# Nanobody design against a DUF5666 domain-containing protein

The target is a DUF5666 domain-containing protein from Pseudomonadota.

Target sequence: MNFSYLYKPLPLFITLTLGVIVNPATGHHGFSNHFDPNQETSIEGTVTQYEFRNPHVLIHIDVINLQGNTEKWLIESAAVTTFYREGGLSQDSLKPGDFIIVRGHPSRHGAPEMRLNWIRFPNGDEMQRGSPVLEVPFL

Starting nanobody, numbered sequentially along the chain: EVQLVESGGGLVQAGGSLRLFCAASGFEVRFFDMAWLRQAPGKRREWVALISSNGNTKYADSVKDRFTISRDNAKNTVSLQMNSLKPEDTAIYFCARVLLFNQILWGQGTQVTVSS

Predicted complex (target, then binder):
């Protein structure tokens, strides 16, 4: 069928950067260890939980895959204090049941996780946080 | 339900032009990376052109300067203008939504045949 679900092994774009970013709170690893800053993708789904708290605002969404199954995604964003200072997300920005589109940096390891760069809210408003990245997919 | 429907394929003489269309439903193309892929007989499927949600484009070297991907957000379509066609461009062409790094939704495809 022409709606085939092509799934290739992830060619991990592990940039072989020579440095490991060492954080004094080394228990959670740096952004670039978990998320690939050179990649960007979009997903859409239904919010199941919205955690507006430090150290990261977290958005849980259900994404329906091509087989009709639910994948549970975690979308990680900045700390609450960043949003108080700069605007964007607030405690009331999202609720369970909201349908959203998000774009951001995927997990280096193929986990259903993303670091938020951009979001479209249910009312059609958009928020950009990071610089966009264009990547050619491996097929 | 998410669907991609390709059209505009056909038989064309070498050196000619053809424009492919991709009608999307169930989502808005402007928010996603969209691509054209192709598969020639006996060959692997290969990417041809990509347009990002931000409007940036990339092309395979074999089609660069001959093919142009574009998007019409109002009609919810993606197009591929193919100029200076060669027999080696003969393939089934697929429109695709790039969902994840290794996940691609594509349509049924449209046949392009370039005669010498």
């Amino acid at each position: 069928m022409n709606f085939s679900y092509l799934y290739k092994p992830l060619p991990l774009f592990i940039t072989l950067t020579l440095g490991v970013i060492v954080n004094p709170a080394t228990g959670h690893h740096g952004f670039s260890n978990h998320f690939d800053p050179n990649q960007e993708t979009s997903i859409e789904g239904t919010v199941t939980q919205y955690e507006f708290r430090n150290p990261h605002v977290l958005i849980h969404i259900d994404v329906i895959n091509l087989q009709g199954n639910t994948e549970k995604w975690l979308i990680e964003s900045a700390a609450v204090t960043t949003f108080y200072r700069e605007g964007g997300l607030s405690q009331d920005s999202l609720k369970p049941g909201d349908f959203i589109i998000v774009r951001g940096h995927p997990s280096r390891h193929g986990a259903p996780e993303m670091r938020l760069n951009w979001i479209r809210f249910p009312n059609g408003d958009e928020m950009q946080r990071g610089s966009p990245v264009l990547e050619v997919p491996f097929l | 339900e998410v669907q991609l429907v390709e059209s505009g394929g056909g038989l064309v003489q070498a050196g000619g032009s053809l424009r492919l269309f991709c009608a999307a439903s169930g989502f808005e193309v402007r928010f996603f990376d969209m691509a054209w892929l192709r598969q020639a007989p006996g060959k692997r499927r290969e990417w041809v052109a990509l347009i990002s949600s931000n409007g940036n484009t990339k092309y395979a070297d074999s089609v660069k300067d001959r093919f142009t991907i574009s998007r019409d957000n109002a009609k919810n379509t993606v197009s591929l203008q193919m100029n200076s066609l060669k027999p080696e461009d003969t393939a089934i062409y697929f429109c695709a939504r790039v969902l994840l790094f290794n996940q691609i939704l594509w349509g049924q495809g449209t046949q392009v045949t370039v005669s010498s």

All structures and binding changes here are computed predictions, unconfirmed by measurement.

## 1. Phe27→Asn

Binder Phe27, in CDR1, only grazes target Glu44. If Phe27→Asn is tested, it should come out behind the parent sequence. The variant has no reliable modelled pose and is dropped. So faint a contact hardly explains the loss; the ring may instead support the loop's shape.

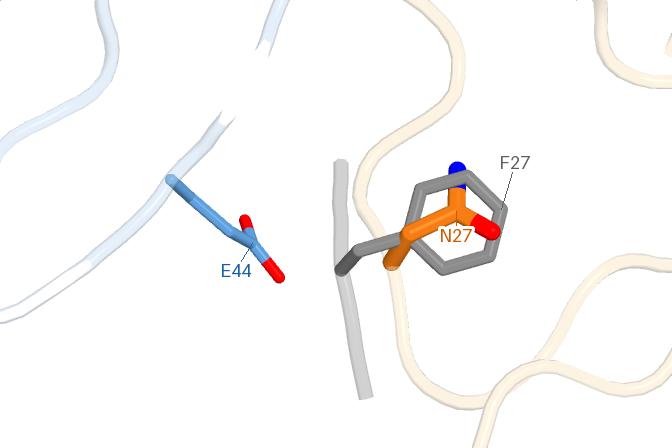
Phe27→Asn beside target Glu44, with the old side chain gray, the new one orange and the target blue. Dashes in these pictures mark polar contacts in a single prediction; the text goes by what most predictions agree on, which may be fewer bonds.

## 2. Asn54→Asp and Phe101→Trp

Asn54 in CDR2 rests against target Pro132, while Phe101 in CDR3 has no steady partner. The variant's predicted interaction loses much strength against the parent sequence, which stays. No dependable pose emerges, and either the new charge or the larger ring could be responsible.

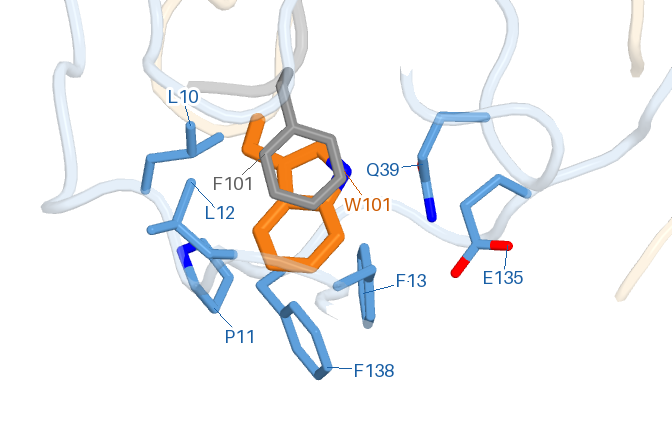
Phe101→Trp laid onto the parent pose, near target Leu10, Phe13, Gln39 and Phe138.

## 3. Leu50→Asn and Phe101→Glu

Leu50 in CDR2 lies against target Leu134 and Pro137; binder Phe101 has no lasting contact. This variant is predicted to be a far weaker binder and is discarded. It cannot be placed with confidence. A polar amide plausibly suits that hydrophobic patch poorly, but the glutamate may also contribute.

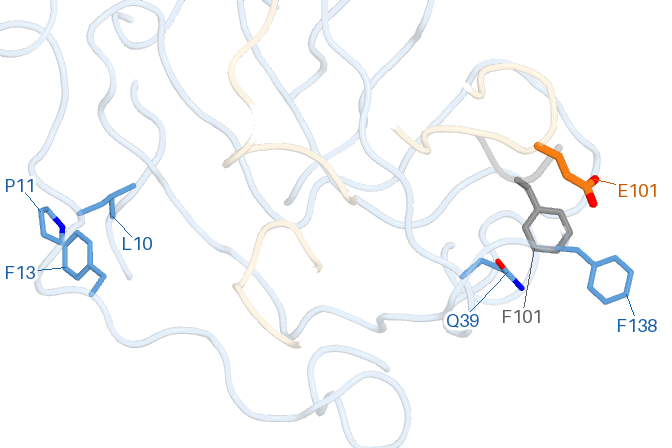
Phe101→Glu with target Leu10, Phe13, Gln39 and Phe138.

## 4. Leu99→Ile

Leu99 in CDR3 brushes target Thr41, Ser42 and Leu66. The predicted effect of Leu99→Ile on binding is favorable, and it joins the parent sequence.

Ile99 makes a backbone hydrogen bond to target Thr41 and packs against Ile43, so its branching may seat this version of the loop closer to the strand. Elsewhere, binder Leu50 trades target Leu134 for Val136, while binder Trp47 and Val98 lose target Val136 and Pro137, respectively.

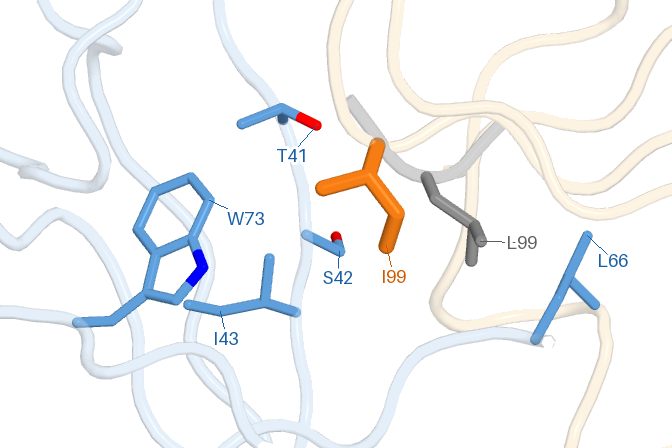
Leu99→Ile with target Thr41, Ser42, Ile43, Leu66 and Trp73.

## 5. Phe32→Trp and Ile104→Leu

Phe32 in CDR1 covers target Ser42, Ile43 and Glu44, and Ile104 in CDR3 skims target Leu66. Modelling the pair suggests essentially unchanged binding, so neither is kept. The pose shifts, but Trp32 covers the same strand and Leu104 only grazes target Ser4 and Leu66, consistent with two conservative swaps.

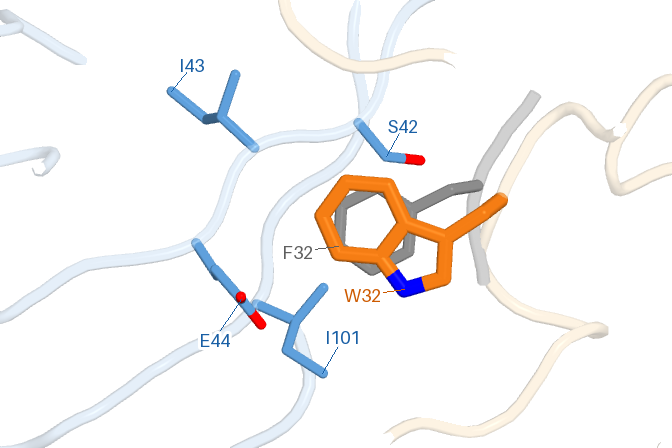
Phe32→Trp with target Ser42, Ile43, Glu44 and Ile101.

## 6. Phe32→Trp and Phe101→Asn

Binder Phe32 lies along target Ser42 to Glu44, while binder Phe101 lacks a steady contact. If tested, this pair should come out about level with the parent sequence, which is retained. In a shifted pose, Trp32 keeps the strand contacts and Asn101 just reaches target Trp73 and Gly110, apparently adding little.

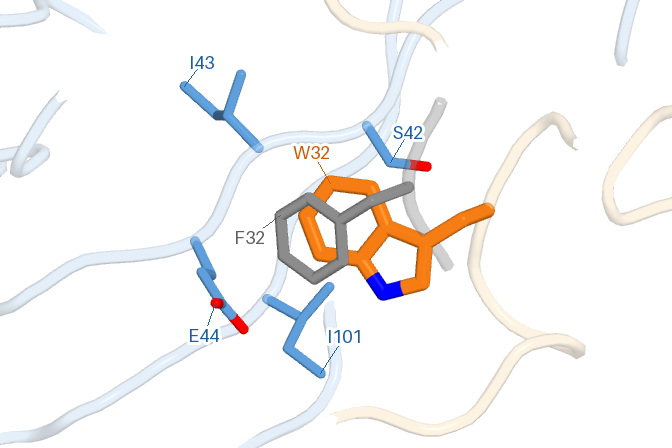
Phe32→Trp beside target Ser42 to Glu44 and Ile101.

## 7. Thr57→Ile and Phe101→Arg

Neither Thr57 in CDR2 nor Phe101 in CDR3 steadily touches the target. The variant's modelled interaction keeps roughly the strength of the parent sequence, and it is not adopted. Ile57 remains unengaged. As the pose moves, Arg101 meets target Phe138 and binder Asn54 hydrogen-bonds to target Glu40, with no evident net benefit.

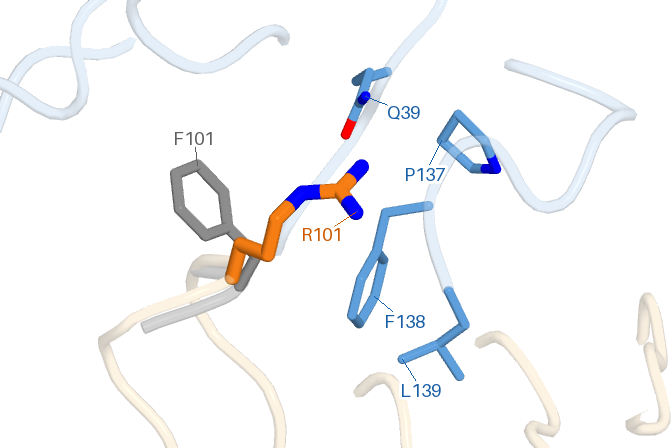
Phe101→Arg with target Gln39, Pro137, Phe138 and Leu139.

## 8. Phe32→Trp and Leu100→Pro

Binder Phe32 sits on target Ser42 to Glu44, and Leu100 in CDR3 lightly touches target Thr41, Trp73 and Pro106. The variant is predicted to be a stronger binder, and both mutations carry forward.

Trp32 holds the same strand in a shifted pose, while Pro100 settles against target Thr41, Ile43 and Trp73. Binder Ser53 gains packing with target Arg103, as does binder Phe101 with target Trp73. Proline may stiffen CDR3 in a shape that fits. Trp32's earlier neutral pairings point toward the proline, though neither mutation is tested alone.

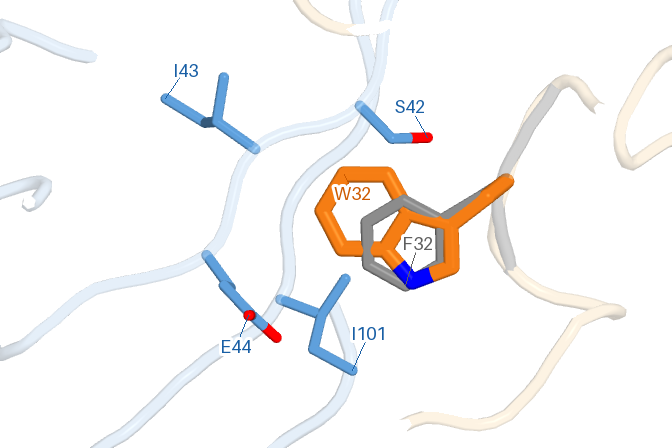
Phe32→Trp near target Ser42 to Glu44 and Ile101, with the old binder laid onto the new pose.

## 9. Asp33→Leu and Leu105→Glu

Asp33 in CDR1 forms a salt bridge with target Arg103, and Leu105 in CDR3 grazes target Leu66. The computed verdict on this pair is strongly unfavorable, and it is dropped. No reliable pose is found. Losing the salt bridge is a likely cause, although a new charge near target Leu66 could also hurt.

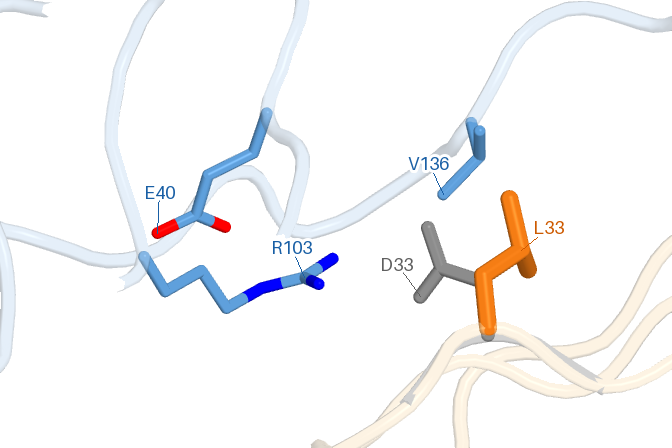
Asp33→Leu laid onto the parent pose, with target Glu40, Arg103 and Val136.

## 10. Ile99→Leu and Phe101→Lys

Binder Ile99 now rests on target Leu66, and binder Phe101 on target Trp73, Gly110, Ala111 and Pro112. Modelling these mutations suggests better binding, and both enter the parent sequence.

The pose shifts, with Leu99 still on Leu66 and Lys101 only skimming Gly110. These sparser contacts do not explain the gain. Lysine may simply be comfortable at a partly exposed edge.

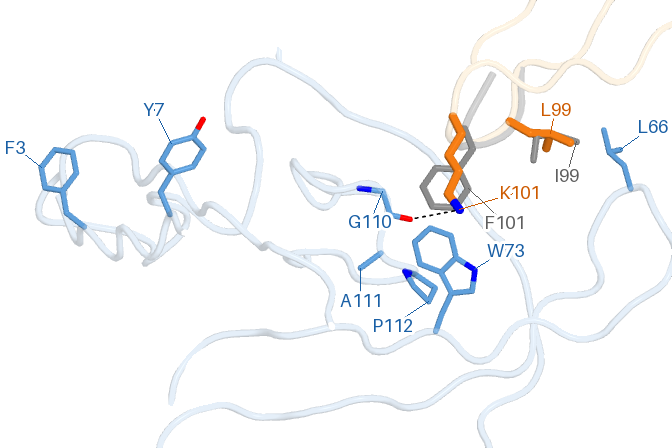
Ile99→Leu and Phe101→Lys with target Leu66, Trp73 and Gly110 to Pro112.

## 11. Phe31→Met

Phe31 in CDR1 makes a backbone hydrogen bond to target Ser42 and nestles against target Ile101, Trp118 and Arg120. If tested, Phe31→Met should fall behind the parent sequence, which stays. Met31 loses Ile101 in a shifted pose but keeps the other contacts. A flexible chain probably fills this site less well than a flat ring.

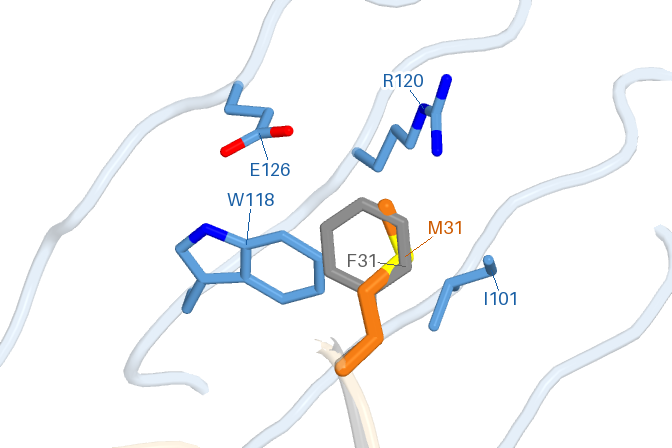
Phe31→Met with target Ile101, Trp118, Arg120 and Glu126.

## 12. Lys58→Pro and Ile104→Ser

Lys58 in CDR2 lies across target Val136 and Phe138, while binder Ile104 brushes target Leu66. The predicted interaction weakens greatly against the parent sequence, and neither mutation is kept. There is no trustworthy pose. Proline could distort the backbone and serine removes hydrophobic bulk, but their effects cannot be separated.

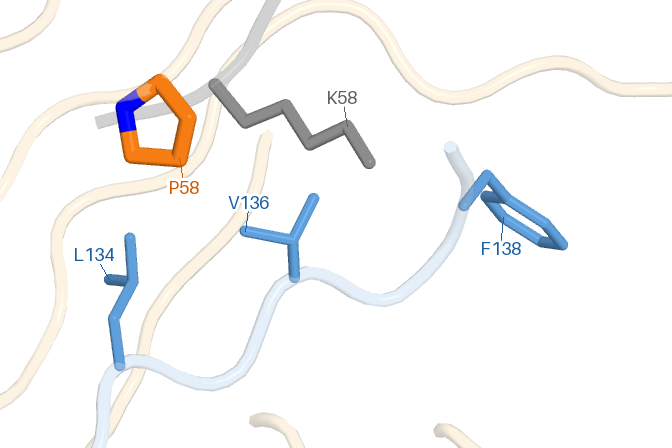
Lys58→Pro with target Leu134, Val136 and Phe138.

## 13. Glu28→Leu and Phe31→Met

Glu28 in CDR1 forms a salt bridge with target Arg120, which binder Phe31 also contacts, along with target Ser42, Ile101 and Trp118. The variant is expected to be a far weaker binder and is discarded.

In the shifted pose, Met31 keeps those partners, but Leu28 hardly reaches Arg120. The loss exceeds that of Phe31→Met alone, suggesting that the salt bridge matters.

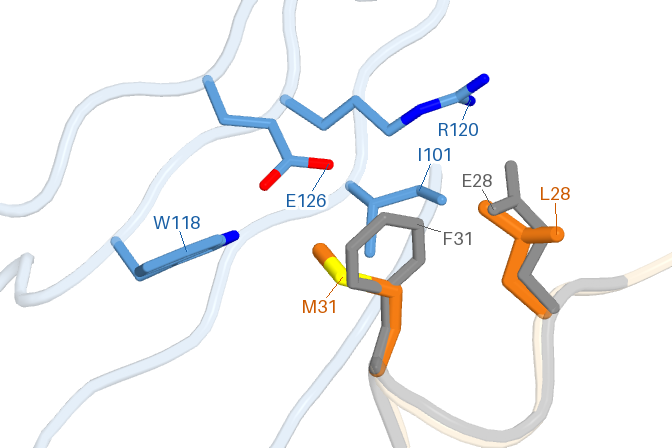
Glu28→Leu and Phe31→Met near target Ile101, Trp118, Arg120 and Glu126, with the old binder laid onto the new pose.

## 14. Leu99→Ile

Binder Leu99 leans on target Leu66. In the current parent sequence, the prediction for Leu99→Ile is unfavorable, so leucine stays.

Ile99 also touches Leu66, leaving no explanation in the contacts. The result implies that restoring leucine helps variant 10. Because the same mutation is favorable in variant 4, the preference probably depends on its surroundings, perhaps the neighboring Pro100.

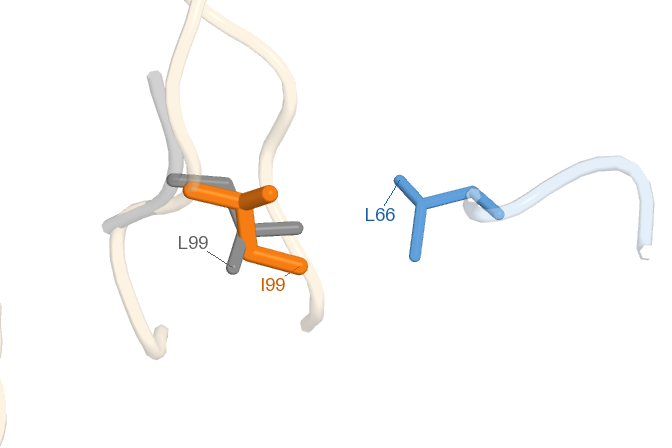
Leu99→Ile beside target Leu66.

## 15. Asp33→Pro and Pro100→Trp

Binder Asp33 pairs with target Arg103, and binder Pro100 fits against target Ile43 and Trp73. Modelling suggests much poorer binding, and the parent sequence stands. The variant finds no convincing pose. It removes a salt bridge and puts a bulky ring in place of a compact one, either of which could disrupt the fit.

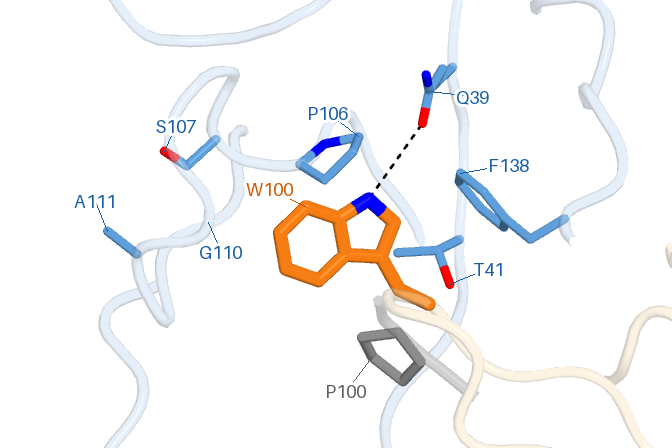
Pro100→Trp with target Gln39, Thr41, Pro106, Gly110 and Phe138.

## 16. Phe31→Tyr and Lys101→Ser

Binder Phe31 contacts target Ser42, Ile101, Trp118 and Arg120, while binder Lys101 grazes target Gly110. If tested, this variant should trail the parent sequence, so it is set aside.

Tyr31 keeps those contacts and adds hydrogen bonds to target Arg120 and Glu126; Ser101 has no steady partner. The new bonds may not repay the cost of taking the hydroxyl out of water, or losing the lysine may be responsible.

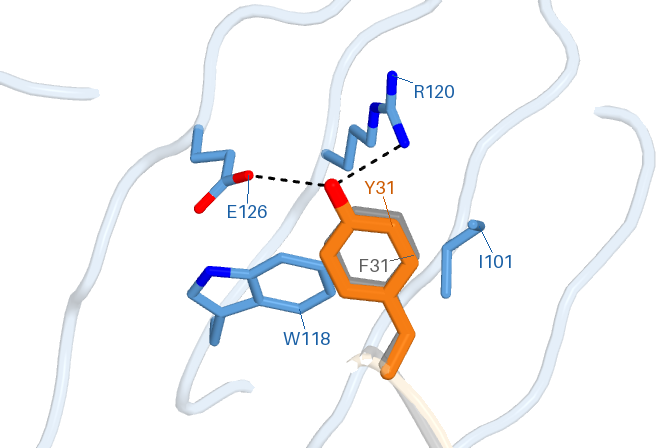
Phe31→Tyr with target Ile101, Trp118, Arg120 and Glu126.

## 17. Asp33→Glu

Binder Asp33 makes the salt bridge to target Arg103. With Asp33→Glu, the computed interaction loses much of its strength, and aspartate is retained.

Glu33 forms no bridge and only brushes target Val136. The pose shifts, and binder Asn54 loses a hydrogen bond to the backbone of target Val133. Since the charge is unchanged, the extra methylene probably misplaces the carboxylate.

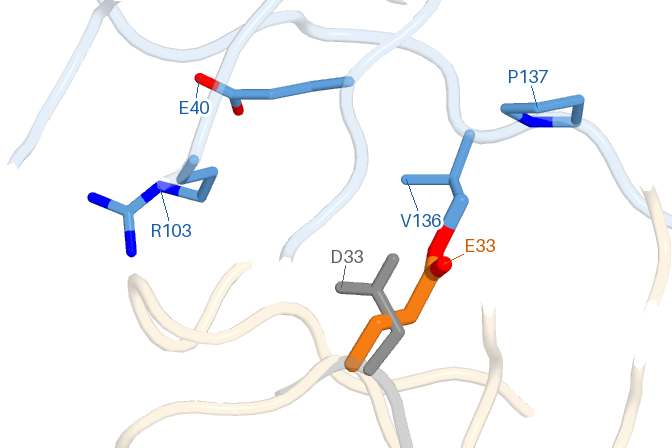
Asp33→Glu with target Glu40, Arg103, Val136 and Pro137.

## 18. Ser53→Ala and Ile104→Leu

Ser53 in CDR2 hydrogen-bonds to target Arg103 and packs against it, while binder Ile104 skims target Leu66. The variant is predicted to be a stronger binder, and both mutations are kept.

Ala53 retains the packing without the hydrogen bond, and Leu104 still only grazes Leu66. The hydroxyl may be dispensable because binder Asp33 already pairs with Arg103, but the contacts do not reveal which mutation supplies the gain.

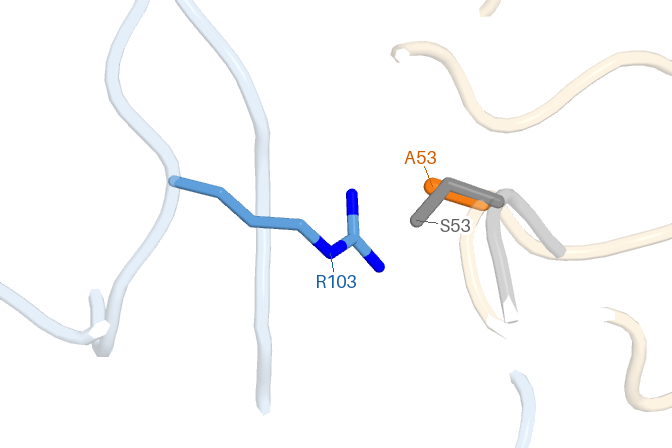
Ser53→Ala beside target Arg103.

## Final design and what the predictions favor

Variant 18 is the best overall, with far better predicted binding than the start. It carries Phe32→Trp, Ser53→Ala, Leu100→Pro, Phe101→Lys and Ile104→Leu.

Final sequence: EVQLVESGGGLVQAGGSLRLFCAASGFEVRFWDMAWLRQAPGKRREWVALISANGNTKYADSVKDRFTISRDNAKNTVSLQMNSLKPEDTAIYFCARVLPKNQLLWGQGTQVTVSS

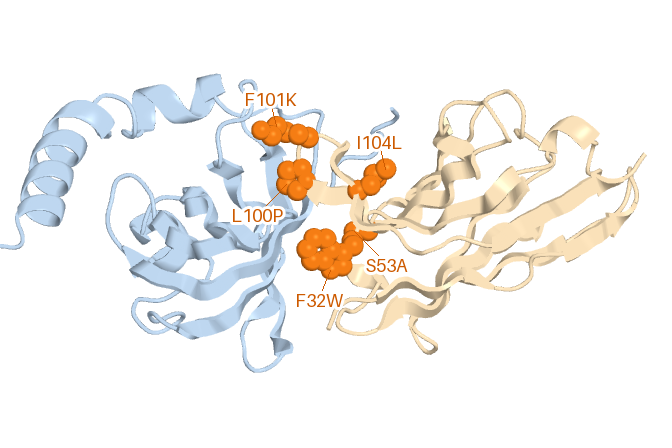
The final complex, with the target pale blue, the binder pale orange and side chains that differ from the start as orange spheres.

The predictions favor a CDR1 that combines matched charges with aromatic packing. Binder Asp33 pairs with target Arg103, and binder Glu28 with target Arg120. Phenylalanine is preferred at binder position 31, against target Ile101, Trp118 and Arg120, while either phenylalanine or tryptophan at 32 covers target Ser42 to Glu44. Binder Arg30 and Arg97 form salt bridges with target Glu126 and Glu44, respectively, though neither is varied.

In CDR3, the favored combination places Leu99 on target Leu66 and a compact Pro100 on target Ile43 and Trp73, while position 101 tolerates lysine, arginine or asparagine. In CDR2, it places a small Ala53 against target Arg103, with Leu50 and Lys58 offering nonpolar surface to target Val136.

The predictions argue against replacing binder Asp33, even with glutamate, removing the charge at 28, or losing the rings at 27 and 31. Asn50, Asp54, Pro58 and Trp100 are also suspect in the binder, though each appears only alongside another mutation. Extra hydrogen bonds do not guarantee better predicted binding, and a swap favored in one parent sequence needs rechecking once its neighbors change.